The binder covers a patch of a polyketide cyclase from Actinomycetes where several loops meet a helix, a surface of nonpolar side chains mixed with acidic ones.

Target sequence: MAHTFTSAVVPATADAVWRAVRPFDGLGGWHPAIDTCVLKEGGPTTVGSLRQLRFADGLTVVTERLTALDDTARTFTYELVEHPFPVRRSVSTLRVTPVTDTGEAFVEWWADSVEEAADSAGAQALVRELYGSGLAALRQRFAPARDTLTG

Starting design, a 67-residue minibinder: MSALGFLLRLLLRHFDRYAEQGDFEKAYEVIRAMERLARRYPPEDDDAEIVTLEFRGERYVLRFPRR

Folding the sequences together gives this model.
């Protein structure tokens, strides 16, 4: 049993960040490691929906199922279904919480998994990097940047 | 925590797994994916990160941007 947790403060409101991340088929639009993200079953916010991810490595394909979504709590949970990783089970959660002092968003992304023992530390490092690079990309997306600001 | 660093480590992990399993066709497929990744993200300067693999008597040298 392994637990991997990442977090970041994103310079936007919780609602703006939640709107960007909540569509289950939207991951490829904001996560730079994901080439395509398409629904195989269901809809973008329908519990039970199935998404297929093609990673930008040109090789890795993963299928995941949305198991919970709560717009009030700004959180969703999903699980691995079909994947090439040496894990028996993995459940992941992303949550967006307002930072009331600054008006920014605190984004948490974590996974709980059952992994083969010889592979556990390496697998946790990969998940930390996947989630960490995604959170960094969200920060960049909402950062006041010269060429990406609307204004 | 860059996406490129994650993708490279993901591919290296796939390679190690397939090589240990003796699935040489898939291990070579991973090497080819790493070569494509290196082409897509060439280093900007001489401070490239070098990844060297030796597999079944062949040496593969790949150059990536640092970070």
């Amino acid at each position: 049993m392994a637990h991997t947790f990442t977090s970041a403060v994103v310079p936007a409101t919780a609602d703006a960040v939640w709107r960007a991340v909540r569509p289950f088929d939207g991951l490829g639009g904001w996560h730079p490691a994901i080439d395509t993200c398409v629904l195989k079953e269901g809809g973008p916010t329908t519990v039970g929906s199935l998404r297929q991810l093609r990673f930008a490595d040109g090789l890795t394909v993963v299928t995941e199922r949305l198991t919970a979504l709560d717009d009030t709590a700004r959180t969703f949970t999903y699980e691995l279904v079909e994947h090439p990783f040496p894990v028996r089970r993995s459940v992941s959660t992303l949550r967006v919480t307002p930072v009331t002092d600054t008006g920014e968003a605190f984004v948490e992304w974590w996974a709980d998994s059952v992994e083969e023992a010889a592979d556990s530390a390496g697998a946790q490092a990969l998940v930390r990097e996947l989630y960490g690079s995604g959170l960094a990309a969200l920060r960049q997306r909402f950062a006041p940047a010269r060429d990406t600001l609307t204004g | 925590m860059s996406a490129l660093g994650f993708l490279l480590r993901l591919l290296l992990r796939h390679f190690d797994r397939y090589a240990e399993q003796g699935d040489f066709e898939k291990a070579y497929e991973v090497i080819r994916a790493m070569e494509r990744l290196a082409r897509r993200y060439p280093p900007e300067d001489d401070d490239a990160e070098i990844v060297t693999l030796e597999f079944r008597g062949e040496r593969y040298v790949l150059r990536f941007p640092r970070r």

Every structure here is a computed model, and every binding outcome is a prediction, not a measurement. At the start, the binder's first helix makes most of the contacts, while its second rests against target L59. Swaps always refer to the binder, and target residues are marked as such.

## E29Y and A33P

Do E29Y and A33P help or hurt? Neither, by prediction, so the starting design remains the best design so far. Both second-helix positions originally touch target L59. In the variant, Y29 has no lasting partner and P33 meets target E129, because the binder sits differently. Proline can distort a helix, which may explain the move.

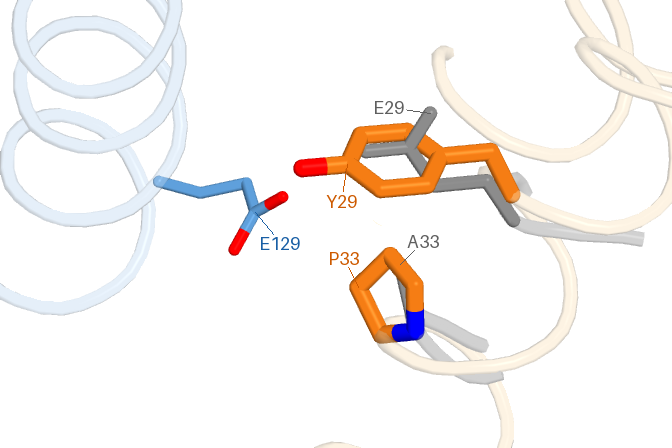
A33P and E29Y near target E129, with the old binder overlaid on the new pose, old side chains gray, new ones orange and target residues blue. These views use one predicted model apiece and draw its polar contacts as dashes; the text follows the consensus of the predictions, so the two can differ.

## R13Q and A33P

Do R13Q and A33P tend to improve or spoil binding? They are predicted to spoil it badly. On the first helix, R13 forms a salt bridge and a backbone hydrogen bond with target D119, and lies against target G122, A123 and L126. The variant cannot be placed reliably on the target. Losing that charge while putting proline in the second helix may be too much at once.

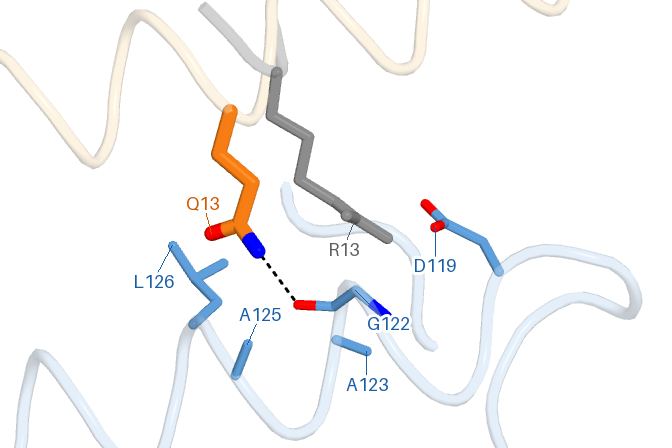
R13Q with target D119, G122, A123 and L126.

## M1E and F6M

Do M1E and F6M undermine what the best design so far does well? Yes, severely, in the prediction. The ring of F6 reaches target A33, F55, L126, E129 and L130, whereas methionine misses A33 and F55. At the binder's tip, M1 touches target G132, but E1 only grazes target S133. Binder R13 also loses its hydrogen bond to target D119, suggesting a looser fit along the helix.

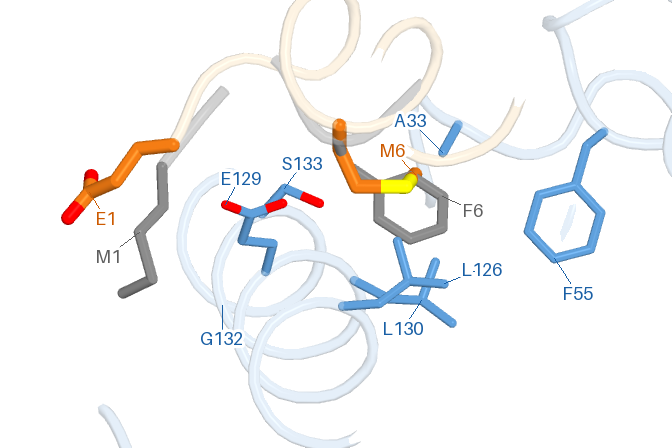
F6M and M1E with target A33, F55, L126, E129, L130, G132 and S133.

## F6V and R13F

Would the variant with F6V and R13F outcompete the best design so far? Yes, it is predicted to, and both swaps are carried forward. The smaller V6 keeps only target E129 and L130. F13 gives up arginine's bonds to target D119, but retains target G122, A123 and L126 and adds P86, which binder R17 now touches too. An aromatic ring against proline and leucine may more than repay an exposed salt bridge, though neither swap is tested alone.

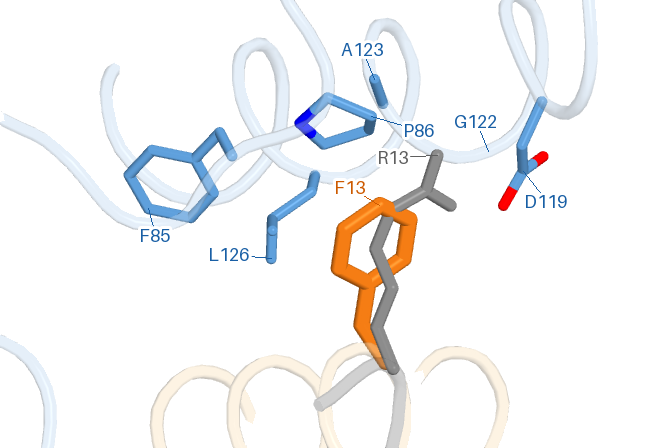
R13F among target F85, P86, D119, G122, A123 and L126.

## A3V and E54T

How does the variant with A3V and E54T compare with the best design so far? It is predicted to roughly match it, and is not kept. Early in the first helix, A3 touches target P32, and valine extends to target A33 without evident benefit. Position 54, on the binder's first strand, has no steady contact either way.

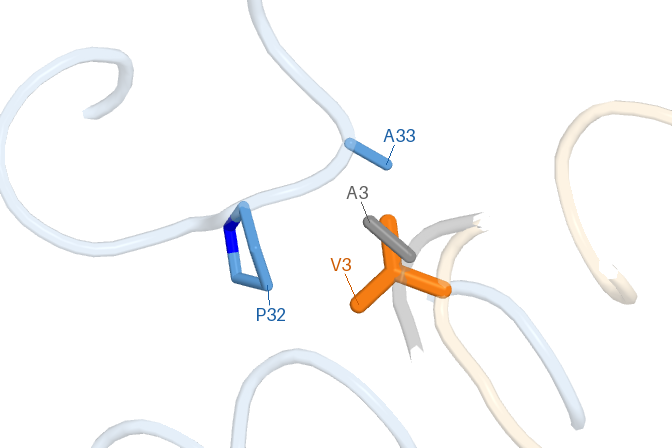
A3V beside target P32 and A33.

## L7K and L11E

Is the variant with L7K and L11E a poorer binder than the best design so far? Yes, far poorer as modelled. L7 covers target A33, A56 and D57, and L11 covers target D57 and L59. Lysine keeps only target A56, while glutamate disengages, perhaps repelled by target D57. Binder R9 also loses its salt bridge to target E129, and H14 leaves target P84 and F85. This face of the helix seems to need nonpolar side chains.

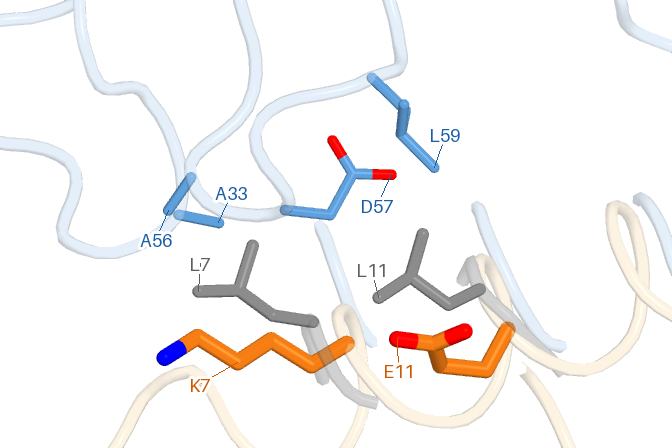
L7K and L11E with target A33, A56, D57 and L59.

## V6L and R17Q

Do V6L and R17Q help or hurt? Neither, as computed, so they are left behind. Leucine meets target E129 and L130 just as valine does. Farther along the helix, R17 hydrogen-bonds to the backbone of target P84 and leans on target P86, while glutamine merely brushes target P86 and D119. That hydrogen bond appears dispensable, at least alongside L6.

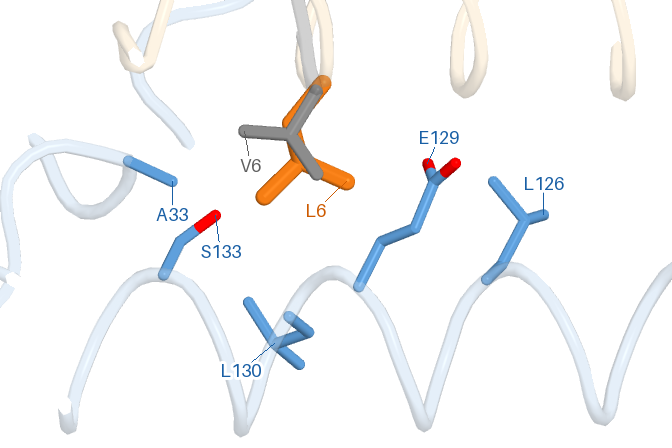
V6L with target A33, L126, E129, L130 and S133.

## F13S and R36Y

Could you say whether F13S and R36Y improve or spoil binding? They are expected to spoil it greatly. F13 lies against target P86, G122, A123 and L126, but serine scarcely reaches even L126. On the second helix, Y36 settles onto target D57 and G58, where arginine only skims G58. That added contact probably cannot make up for the missing ring.

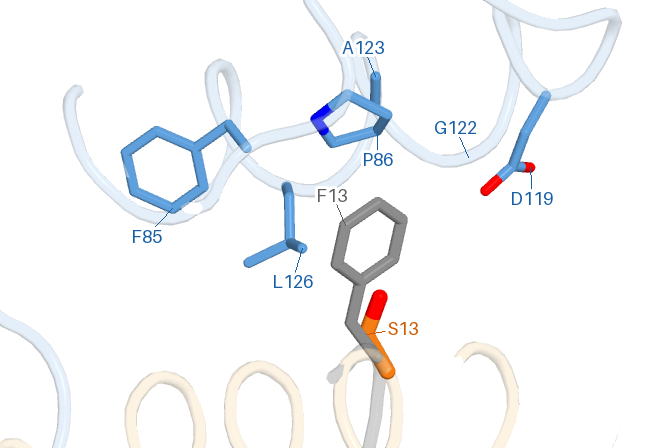
F13S with target F85, P86, G122, A123 and L126.

## R17F and L37V

Do R17F and L37V undermine the best design so far? Yes, predicted binding falls sharply. F17 keeps target P86 but cannot hydrogen-bond to target P84. Position 37, on the second helix, trades a faint touch on target A56 for one on target D57. Since R17Q sheds the same bond without apparent cost, losses elsewhere may matter more: L11 leaves target L59, and H14 loses its hydrogen bond to target T60.

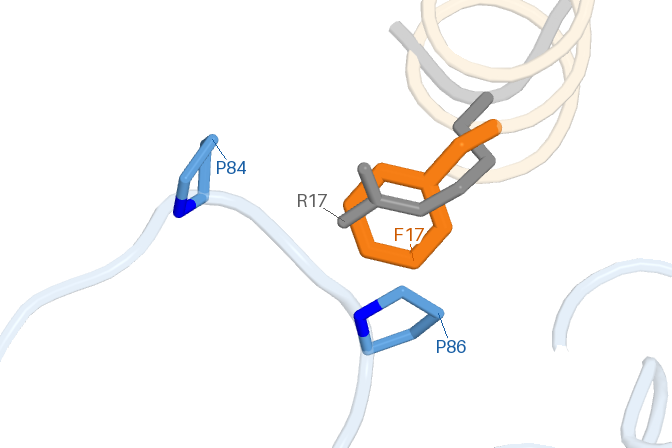
R17F beside target P84 and P86.

## A3M and L37V

Would the variant with A3M and L37V outcompete the best design so far? No, it is predicted to lose by a wide margin. M3 adds target A33 to alanine's contact with target P32, and V37 rests on target D57 where leucine skims target A56. H14 loses target F85, but the contacts do not readily explain so large a drop. L37V appears in the previous variant too, making it a suspect, perhaps because valine suits this helix less well than leucine.

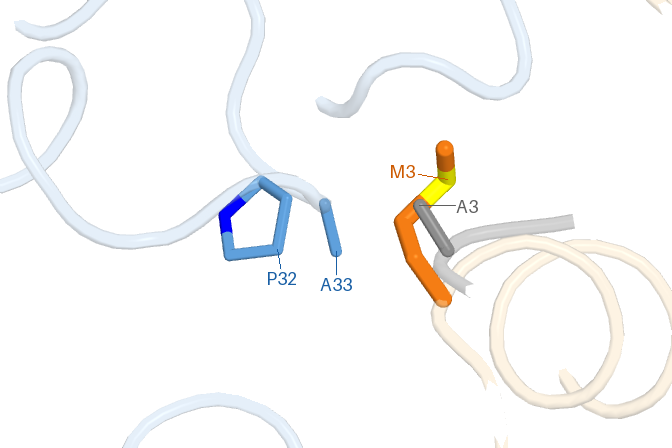
A3M beside target P32 and A33.

## M1G and A33L

How does the variant with M1G and A33L compare with the best design so far? It is predicted to outperform it, and both swaps are carried forward. M1 rests on target A136, whereas glycine only grazes target S133 and A136. On the second helix, L33 keeps alanine's contact with target L59 and adds target G58, plausibly covering that loop better.

The first helix adjusts as well: V6 gains target A33, R9 gains target L126, and F13 exchanges target G122, A123 and L126 for P84. The gain cannot be assigned to either swap alone.

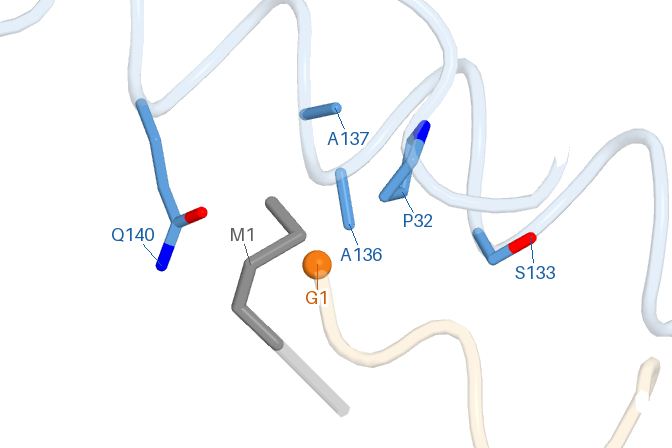
M1G with target P32, S133, A136, A137 and Q140.

## A3V and E58K

Is the variant with A3V and E58K a poorer binder than the best design so far? No, it is modelled as equivalent, and is not adopted. Binder A3 already reaches target P32 and A33, and valine finds nothing more. The charge reversal at position 58, on the second strand, neither makes nor breaks a steady target contact.

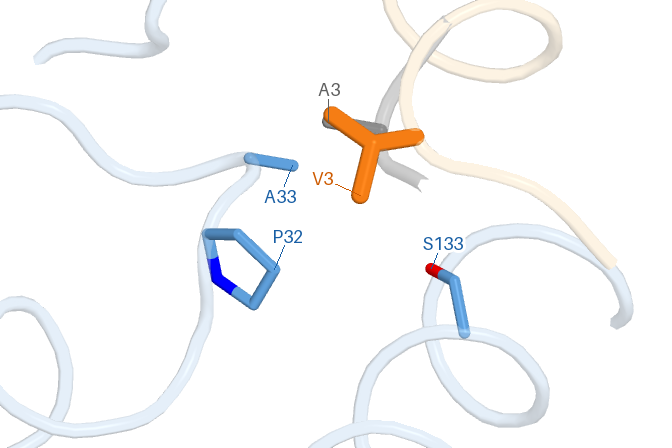
A3V with target P32, A33 and S133.

## A19T and R36K

Do A19T and R36K help or hurt? Neither, in the prediction, and the best design so far stands. Position 19 on the first helix and position 36 on the second have no lasting contact with the target before or after, which probably explains their tolerance.

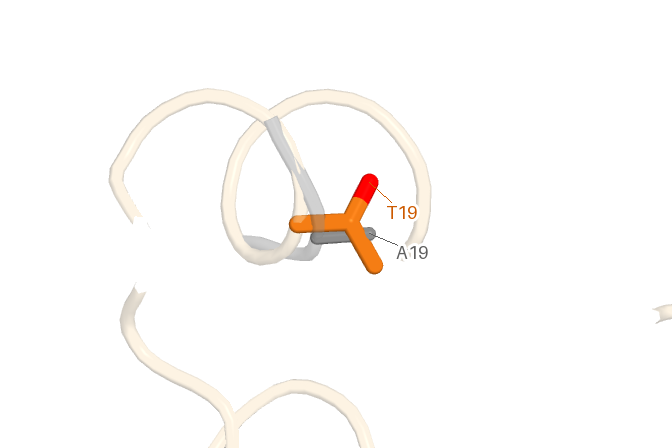
A19T, with no target residue near enough to draw.

## R9Q and L11D

Do R9Q and L11D tend to improve or spoil binding? The prediction is that they spoil it badly. R9 lies along target A125, L126 and E129 and forms a salt bridge with the last, while neutral glutamine keeps only target L126. L11 covers target D57 and L59, but aspartate instead puts a negative charge beside D57. Losing an attraction and adding a repulsion could both contribute.

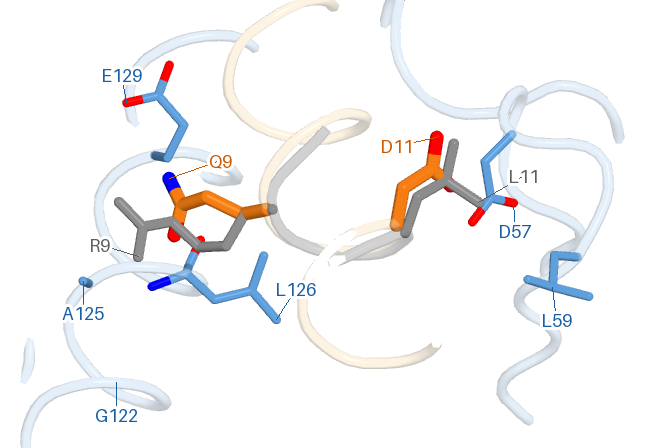
R9Q and L11D with target D57, L59, A125, L126 and E129.

## E25D and E54T

Do E25D and E54T undermine the best design so far? No, the variant is expected to keep pace, without replacing it. One swap shortens an acidic side chain on the second helix, and the other removes a charge from the first strand. Neither position steadily engages the target in either form.

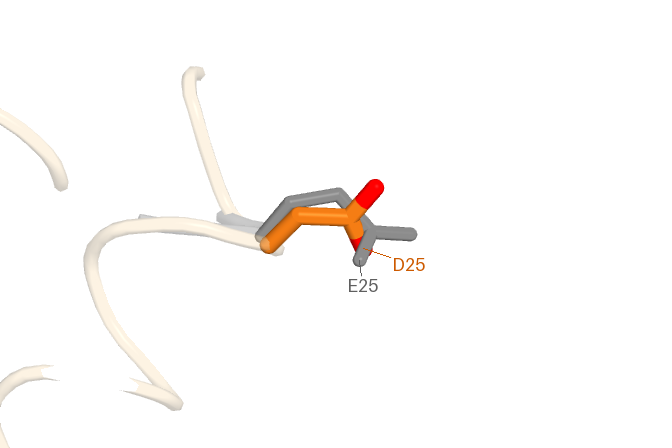
E25D, with no target residue close enough to show.

## A3V and R67D

Would the variant with A3V and R67D outcompete the best design so far? Plausibly not: they are predicted to be evenly matched, so nothing changes. V3 keeps target P32 and A33. At the binder's far end, D67 forfeits arginine's salt bridge with target E129, and R40 loses its hydrogen bond to the backbone of target A56. Both links seem to add little, perhaps because water competes for them.

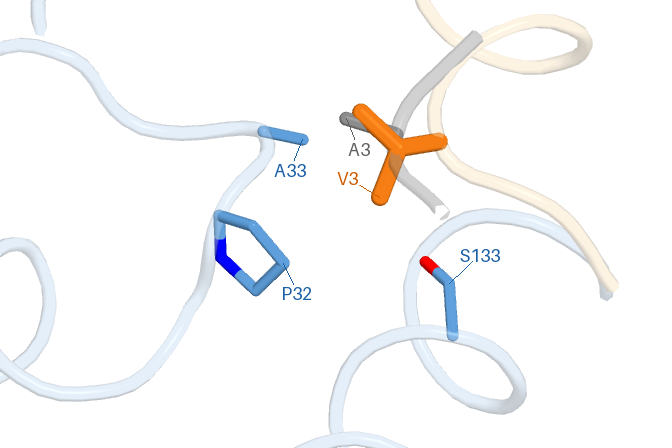
A3V near target P32, A33 and S133.

## A3V and M34F

How does the variant with A3V and M34F compare with the best design so far? Its computed binding is about the same, and it is not kept. Position 3 again touches target P32 and A33, while position 34 on the second helix has no steady partner with either side chain. L7 loses target A33 and L11 loses target L59, and the contacts do not show why this costs so little.

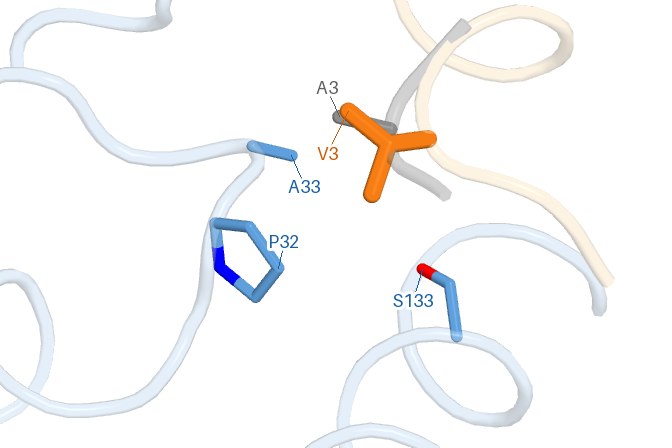
A3V alongside target P32, A33 and S133.

## V6S and F13L

Is the variant with V6S and F13L a poorer binder than the best design so far? Yes, much poorer by prediction. V6 sits against target A33, E129 and L130, and F13 against target P84, F85 and P86, but neither replacement holds a steady contact. The binder shifts, R9 loses its salt bridge to target E129, L10 leaves target T60, and R40 loses its bond to target A56. A polar side chain at 6 and no ring at 13 may together unseat the helix.

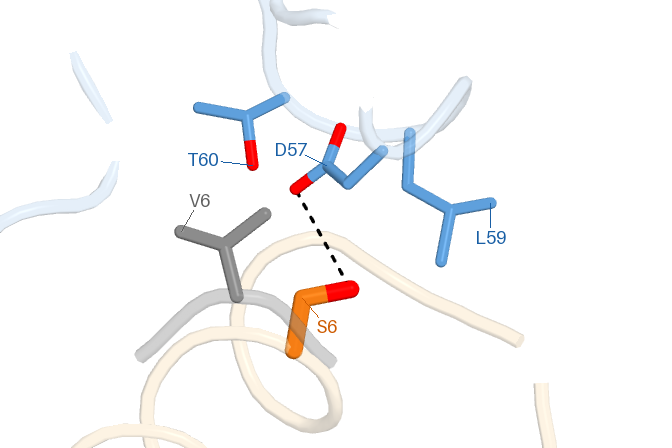
V6S, with the old binder overlaid on the new pose and target D57, L59 and T60 drawn.

## A3V and L7M

Do A3V and L7M help or hurt? They hurt predicted binding, and are not kept. V3 retains target P32 and A33. M7 keeps leucine's contacts with target A56 and D57 but misses target A33, and R40 loses its bond to target A56. Because A3V is tolerated in other variants, L7M is the likelier cause. Those same contacts are lost elsewhere at little cost, so methionine's greater flexibility may be part of the explanation.

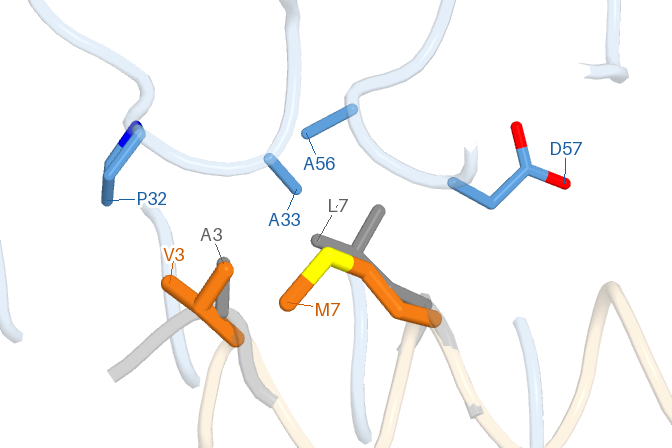
L7M and A3V with target P32, A33, A56 and D57.

## What does this target want from a binder?

The best design overall carries M1G, F6V, R13F and A33L. It is predicted to bind far better than the start, with a confidently modelled interface.

Final sequence: GSALGVLLRLLLFHFDRYAEQGDFEKAYEVIRLMERLARRYPPEDDDAEIVTLEFRGERYVLRFPRR

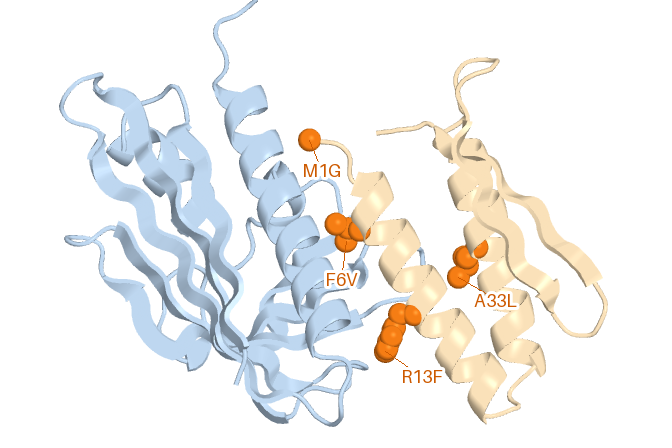
The whole final complex, with the target pale blue, the binder pale orange and side chains that differ from the start as orange spheres.

The predictions favor a first helix with a largely nonpolar face: valine or leucine at 6 against target L130, leucines at 7 and 11 over the target loop from A56 to L59, and phenylalanine at 13 against target P84, F85 and P86. R9 supplies a positive charge for target E129. L10, against target F55, F85 and L126, and H14, hydrogen-bonded to target T60, also look central, though neither is varied. On the second helix, leucine at 33 covers target G58 and L59, and is favored together with glycine at 1.

Position 3 accepts alanine or valine, and the polar links from R40 and R67 look optional. Since the swaps come in pairs, individual effects remain inferences. With that caution, the predictions favor keeping leucine at 37 and avoiding lysine or methionine at 7, acids at 11 beside target D57, loss of the charge at 9, serine at 6, and smaller, nonaromatic replacements for F13.